# Mutating a minibinder against a chorismate mutase domain

The target was a chorismate mutase domain-containing protein from Fructilactobacillus lindneri, and the binder was a helical miniprotein of 91 residues.

Target sequence: MSELNAWRTQIDEIDEQLLTLLHQRFKIAQEIARYKQHHQLPILNQGREMEVLQHVNLATTDASEQEHLSSIYQKIMAETRQSETDKGE

Starting binder: EETEEDEEERRQRRRRLELYQRLMLKFIAGAEEQFEEALREIGDPERLRIVLTEIFDNLARMYRIALEAGASEEILMKIARLMMRVAKALQ

Predicted structure:
């Protein structure tokens, strides 16, 4: 019986959930971008991104974990912005 | 009585705020660039007004978040000054 194998199985299950949530997040972001384009609204959201990172800041009391989570969320949002730019091109 | 654990907690809070303030500075710089780009690139007055209004609203949101997070007066003033510049351009 291996605790390492059990932990790896748990991580695999978590990764499946993360991938599902990320896919949903990208789909919603695409809908928002289409709505803004259709209504001729600008796509500028520095304040919203700062708000998301504040939620990350509040999610942990450990500065090292906050830095890692913030780096991850910055990448998620950067890829989301890139995906919106690549749309229709 | 303060303990070594209590002091470590204060260090962690200070460090987290420092890290977040560096991110705030990046977002402020990005908003300033978007403002300057809008002034350079948007010729249609109606479209410019729409974009500048959105930039102002985003800055107002950034100010509230910075205030709630306990950001320094320097950061709060940077946001406020940029908001005033955008508001003047909207006149």
């Amino acid at each position: 019986m291996s605790e390492l194998n059990a932990w790896r199985t748990q991580i695999d299950e978590i990764d499946e959930q993360l991938l599902t949530l990320l896919h949903q997040r990208f789909k919603i972001a695409q809908e928002i971008a289409r709505y803004k384009q259709h209504h001729q609204l600008p796509i500028l959201n520095q304040g919203r991104e700062m708000e998301v990172l504040q939620h990350v800041n509040l999610a942990t009391t450990d500065a090292s974990e906050q830095e890692h989570l913030s780096s991850i969320y910055q990448k998620i949002m950067a890829e989301t912005r890139q995906s919106e730019t690549d749309k229709g091109e | 009585e303060e303990t070594e654990e209590d002091e470590e907690e204060r260090r962690q809070r200070r460090r987290r705020l420092e890290l977040y303030q560096r991110l705030m500075l990046k977002f402020i710089a990005g908003a300033e660039e978007q403002f300057e780009e809008a002034l350079r690139e948007i010729g249609d007055p109606e479209r410019l007004r729409i974009v500048l209004t959105e930039i102002f609203d985003n800055l107002a949101r950034m100010y509230r978040i910075a205030l709630e997070a306990g950001a320094s007066e320097e950061i709060l003033m940077k946001i406020a000054r940029l908001m005033m510049r955008v508001a003047k351009a909207l006149q």

The site ran along the target from about H39 to Q74, taking in a loop around P42, a helix carrying Q46 and M50, a short loop around T61, and the following helix. The binder faced it with helices 1 and 2. All structures here were computer models, and every binding outcome was predicted from them, not measured.

Each variant was made from the best design so far and compared with it. Mutations always refer to the binder.

## L19H/V51L

The binder's L19, on helix 1, packed against target Q66 and E67, while its V51, on helix 2, rested on target P42. L19H/V51L yielded a binder predicted to grip about as firmly as the starting design, and it was not kept. H19 hydrogen-bonded to Q66 and still touched E67, and L51 stayed on P42. Each replacement apparently did much the same job as the original.

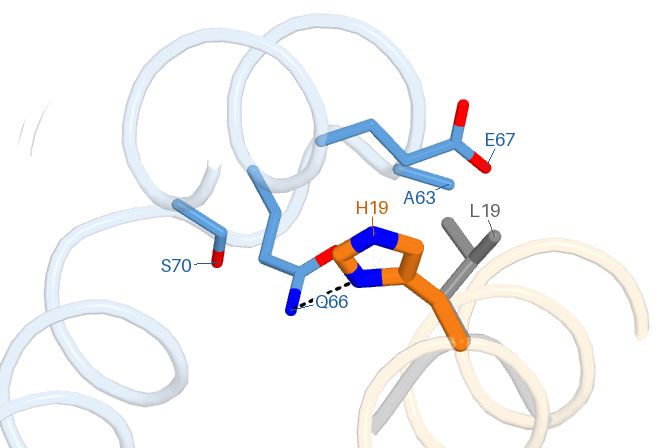
L19H beside target A63, Q66, E67 and S70, with the old side chain gray, the new one orange and target residues blue. The close-ups each come from a single predicted structure, whose polar contacts are dashed; the description keeps to bonds found in a majority of the models.

## R16K

R16, on helix 1, lay against target T61, D62, A63 and Q66. It hydrogen-bonded to the T61 backbone and, through its own backbone, to Q66. The binder carrying R16K outperformed the starting design in predicted binding and became the best so far.

K16 kept the bond to Q66 but reached the backbone of target N57 and T60 instead of T61. Lysine retains the positive charge in a smaller tip, which may fit better among the carbonyls where the target's helix ends.

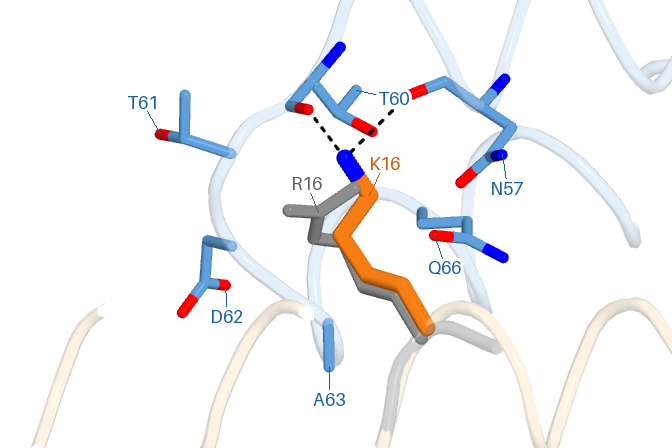
R16K with target N57, T60, T61, D62, A63 and Q66.

## Y20F/F27L

On helix 1, Y20 packed on target M50, L53 and Q54 and hydrogen-bonded to the M50 backbone. F27 covered target Q46, E49, M50 and L53. With Y20F/F27L, the modelled binder ended up binding far better, and both mutations were carried forward.

F20 kept the packing without the hydrogen bond, and L27 covered the same residues as before except L53. The binder's A31 gained contact with target Q46, while its N58 lost a bond to the target's G47 backbone. Shedding a hydroxyl and some bulk may have let the helix settle onto this hydrophobic patch, although neither mutation was tested alone.

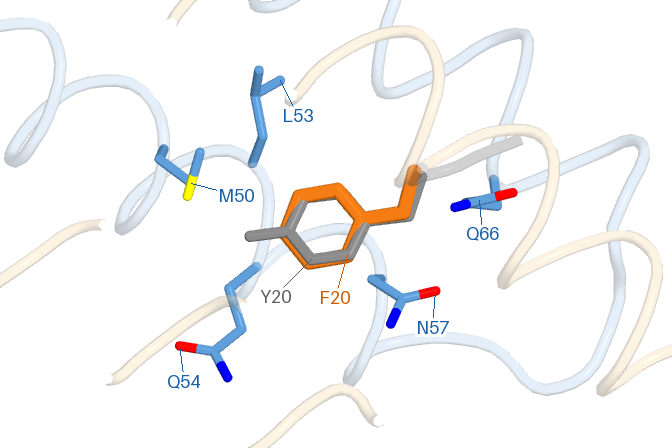
Y20F with target M50, L53, Q54, N57 and Q66.

## L23F/A31S

Both positions lay on helix 1, where L23 touched target L53 and A31 touched target Q46. The predicted change in binding for L23F/A31S was a large decrease, and the pair was dropped. The model could not place this binder reliably, so there were no new contacts to interpret. Crowding by the ring or a poorly accommodated serine hydroxyl could have been responsible.

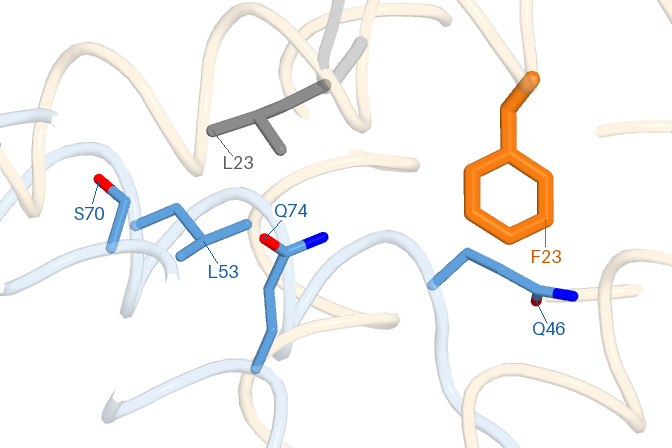
L23F laid onto the earlier design's pose, with target Q46, L53, S70 and Q74.

## R61W/M62K

On helix 2, R61 lay over target G47, and M62 packed on target Q46, G47 and M50. With R61W/M62K, predicted binding went down sharply, and the variant was set aside. No dependable arrangement of the complex emerged. Lysine would bring a charge into the nonpolar contact with M50, and tryptophan might be too bulky over G47, but their effects could not be separated.

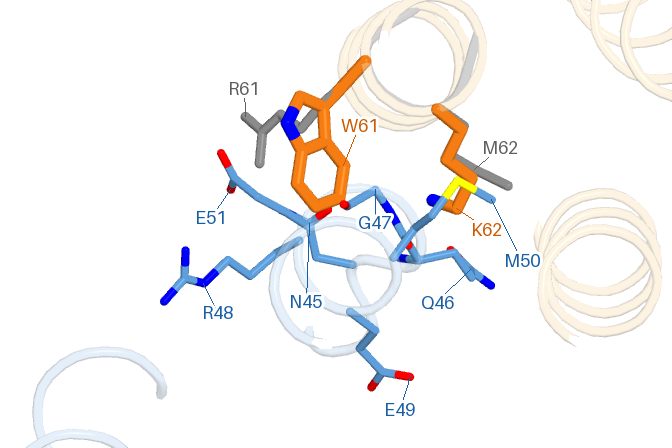
R61W/M62K laid onto the earlier design's pose, with target residues N45 through E51.

## L19I/G30S/N58S

On helix 1, L19 packed on target Q66 and E67, and the G30 backbone hydrogen-bonded to target Q46. On helix 2, N58 hydrogen-bonded to target N45. Predicted affinity improved with L19I/G30S/N58S, which became the best design so far.

I19 extended its packing to target A63. S30 kept the backbone bond and added packing and a side-chain hydrogen bond to Q46. S58 bonded to N45 and the backbone of target Q46 and G47, and the binder's E54 also reached N45. Small hydroxyl-bearing side chains plausibly suit this close, polar approach, though the gain belonged to the three mutations together.

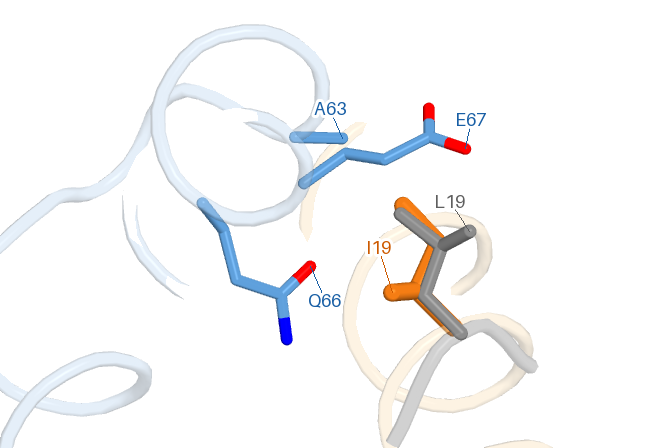
L19I with target A63, Q66 and E67.

## M24L/R47E/R61Q

M24, on helix 1, packed on target M50. On helix 2, R47 only grazed target Q40, and R61 lay over target G47. M24L/R47E/R61Q yielded a binder expected to grip far less firmly, and it was discarded.

L24 still touched M50, E47 had no lasting contact, and Q61 hydrogen-bonded to target E51. The binder's L27 and S30 both lost packing on target Q46, and S30 also lost its backbone bond there. This suggested that helix 1 had shifted, without showing which mutation moved it.

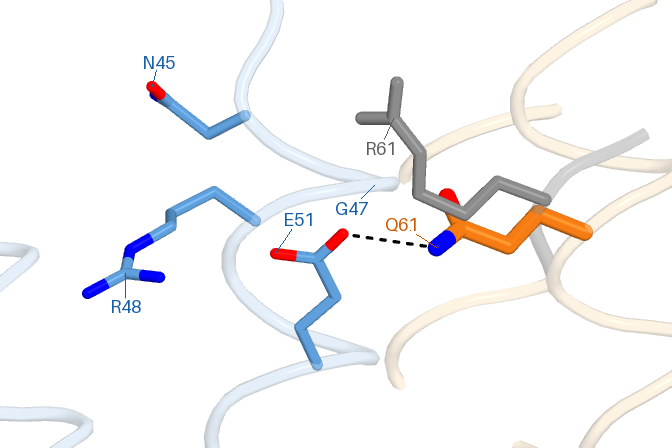
R61Q in the M24L/R47E/R61Q variant, with target N45, G47, R48 and E51.

## R61Q

Here R61, which rested on target G47, was changed alone. The binder carrying R61Q roughly matched the best design so far in predicted binding and was not adopted.

Q61 stayed on G47 and hydrogen-bonded to target E51 and the R48 backbone, while the binder's S30 lost its packing on target Q46. The added bonds brought no net gain, perhaps because water can satisfy such groups equally well. The previous variant's loss therefore probably involved M24L, R47E or the combination.

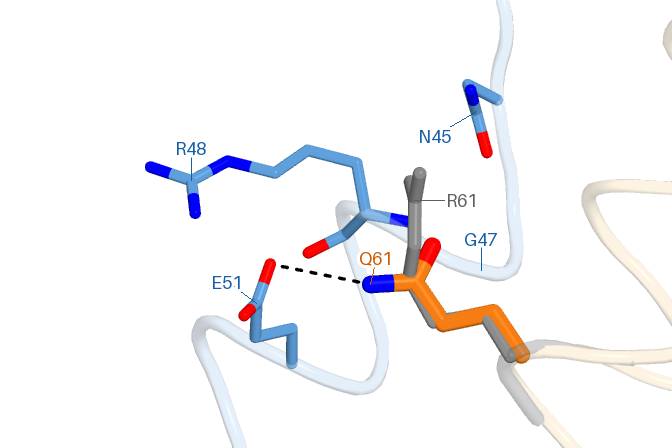
R61Q with target N45, G47, R48 and E51.

## L76K

L76, on helix 3, had no persistent contact with the target. With L76K, the modelled binder ended up binding about as well as before, and leucine was retained. K76 did not engage the target either, which probably explains why adding a charge mattered so little.

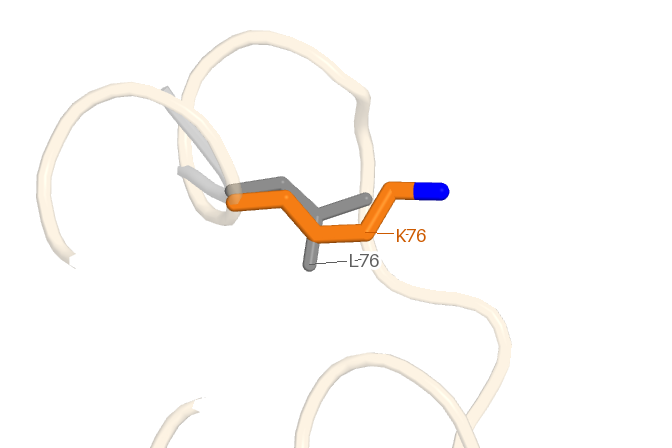
L76K, with no target residue close enough to be drawn.

## D6T

D6 sat near the start of helix 1 and made no regular contact with the target. The computed change in binding for D6T was essentially none, and the mutation was left behind. T6 also stayed clear of the interface, so the lost negative charge presumably had little role in recognition.

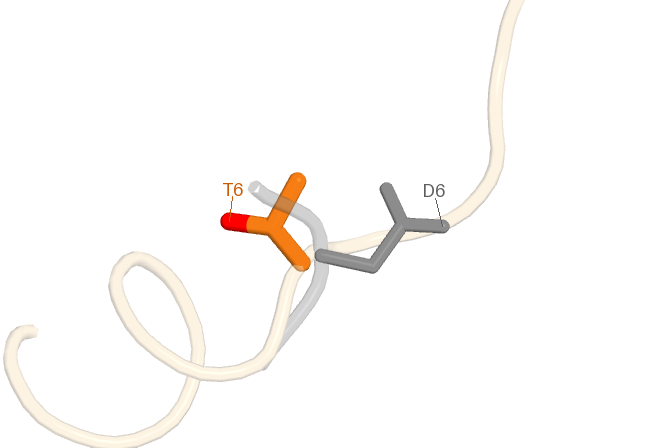
D6T, with no target residue near enough to appear.

## K16S/M24I/E54Q

K16 hydrogen-bonded to the backbone of target N57 and T60 and packed along the neighbouring loop. M24 touched target M50, and the binder's E54 packed on target P42 and bonded to N45. With K16S/M24I/E54Q, predicted binding fell steeply, and none of the mutations was kept.

S16 only brushed target N57, A63 and Q66. I24 still met M50, and the binder's new Q54 kept P42 but lost N45. Elsewhere, the binder's S30, M62 and E68 lost contacts with target Q46, G47 and Q54, respectively. Serine seemed too short to replace lysine, but the other mutations may have contributed.

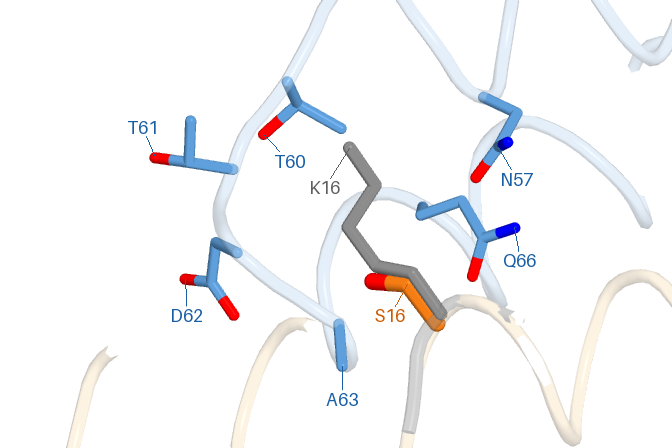
K16S with target N57, T60, T61, D62, A63 and Q66.

## K16W/I50S/V51T

K16 again started from its hydrogen bonds to the target's N57 and T60 backbone. On helix 2, I50 lightly touched target H39, Q40 and L41, and V51 skimmed target Q40 and P42. Predicted affinity worsened greatly with K16W/I50S/V51T, and the variant was dropped.

The model found no trustworthy placement for the binder. Tryptophan lacks lysine's flexible, charged tip, and the two polar substitutions might have disturbed the packing of helix 2, so the cause remained open.

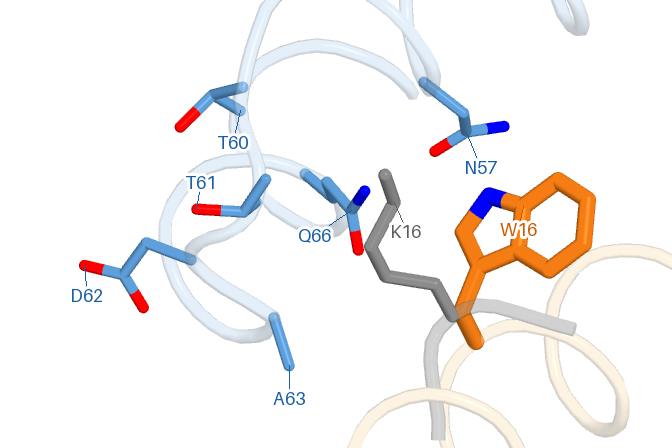
K16W laid onto the earlier design's pose, with target N57, T60, T61, D62, A63 and Q66.

## L27S

L27 packed on target Q46, E49 and M50. L27S yielded a binder predicted to grip less firmly, so leucine stayed. S27 scarcely reached Q46 and M50, and the binder's S30 lost its packing on Q46. Since both phenylalanine and leucine had covered this surface, serine was probably too small and polar for it.

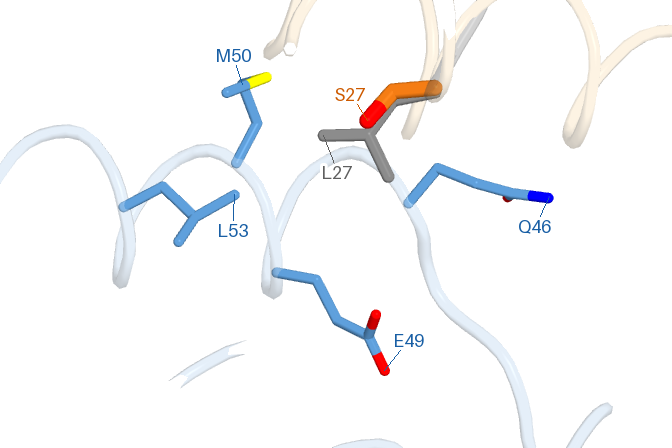
L27S with target Q46, E49, M50 and L53.

## T3S/R61Q

T3, in the binder's N-terminal loop, had no sustained target contact, and R61 lay on target G47. The binder carrying T3S/R61Q was about level with the best design so far in predicted binding and did not replace it. S3 remained uninvolved. Q61 again bonded to target E51 and the R48 backbone, and binder S30 again lost packing on target Q46, suggesting that T3S added nothing to R61Q.

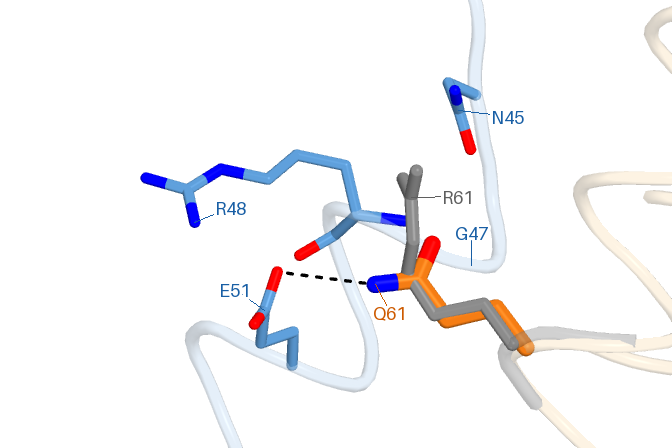
R61Q in the T3S/R61Q variant, with target N45, G47, R48 and E51.

## Q12N

The binder's Q12, on helix 1, hydrogen-bonded to the backbone of target A63. With Q12N, the modelled binder ended up binding about as well as before, and glutamine was kept.

N12 bonded to the backbone of target T61 and A63 and packed on D62. The binder's R15 gained a salt bridge with target E67, while its K16 lost packing on T61. This polar edge seemed to allow several comparable arrangements.

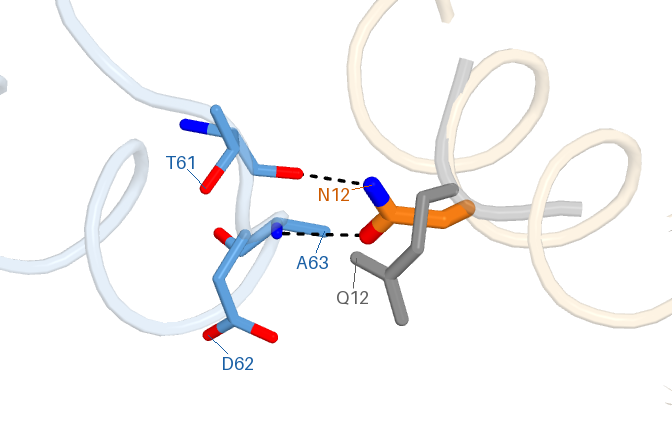
Q12N with target T61, D62 and A63.

## F20S

F20 packed on target M50, L53 and Q54. The predicted change in binding for F20S was a large decrease, and phenylalanine was retained. The complex could no longer be modelled with confidence. Tyrosine and phenylalanine had both filled this spot, so removing the ring probably left a gap in the central hydrophobic contact.

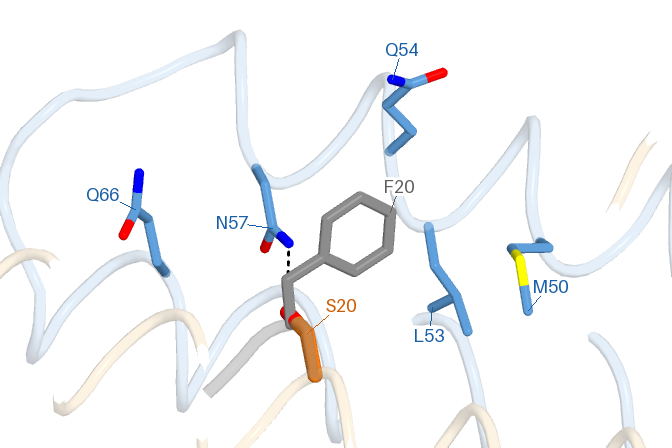
F20S laid onto the earlier design's pose, with target M50, L53, Q54, N57 and Q66.

## The final design and what the target wants

The best design overall carried R16K/L19I/Y20F/F27L/G30S/N58S. It was predicted to bind far better than the starting design, with a confidently modelled interface.

Final binder: EETEEDEEERRQRRRKLEIFQRLMLKLIASAEEQFEEALREIGDPERLRIVLTEIFDSLARMYRIALEAGASEEILMKIARLMMRVAKALQ

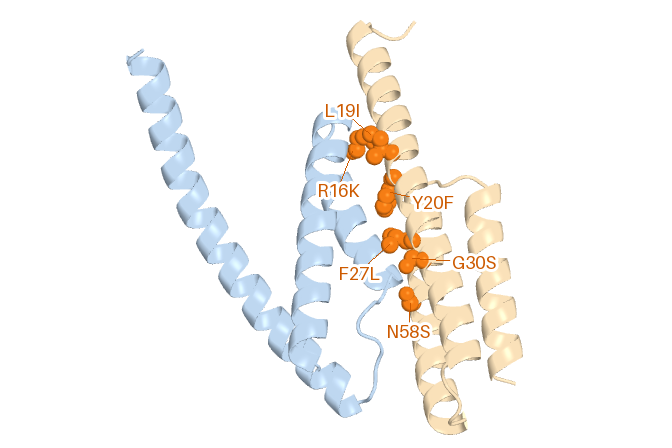
The final complex, with the target pale blue, the binder pale orange and side chains that differ from the start as orange spheres.

The predictions favored hydrophobic cover around target M50 and L53, supplied by the binder's F20, L23, M24, L27, M62 and I65. The clearest evidence supported a ring at position 20 and a nonpolar side chain such as leucine at 27, since serine alone at either weakened predicted binding.

On either side of that patch, the models favored well-placed polar groups. Lysine at binder position 16 suited the target backbone at N57 and T60. Serines at 30 and 58, introduced together with I19, met the target's N45–G47 stretch, supported by the binder's Q34 and E54. Binder positions 12 and 61 accepted the similar polar side chains tried, and changes at 3, 6 and 76 made little difference.

Beyond serine at 20 or 27, the predictions argued against replacing K16 with serine or tryptophan, adding bulk at 23 or 61, placing a charge at 62, or exchanging M24 for a branched residue. Those cautions are less certain, because each came from a variant with several mutations.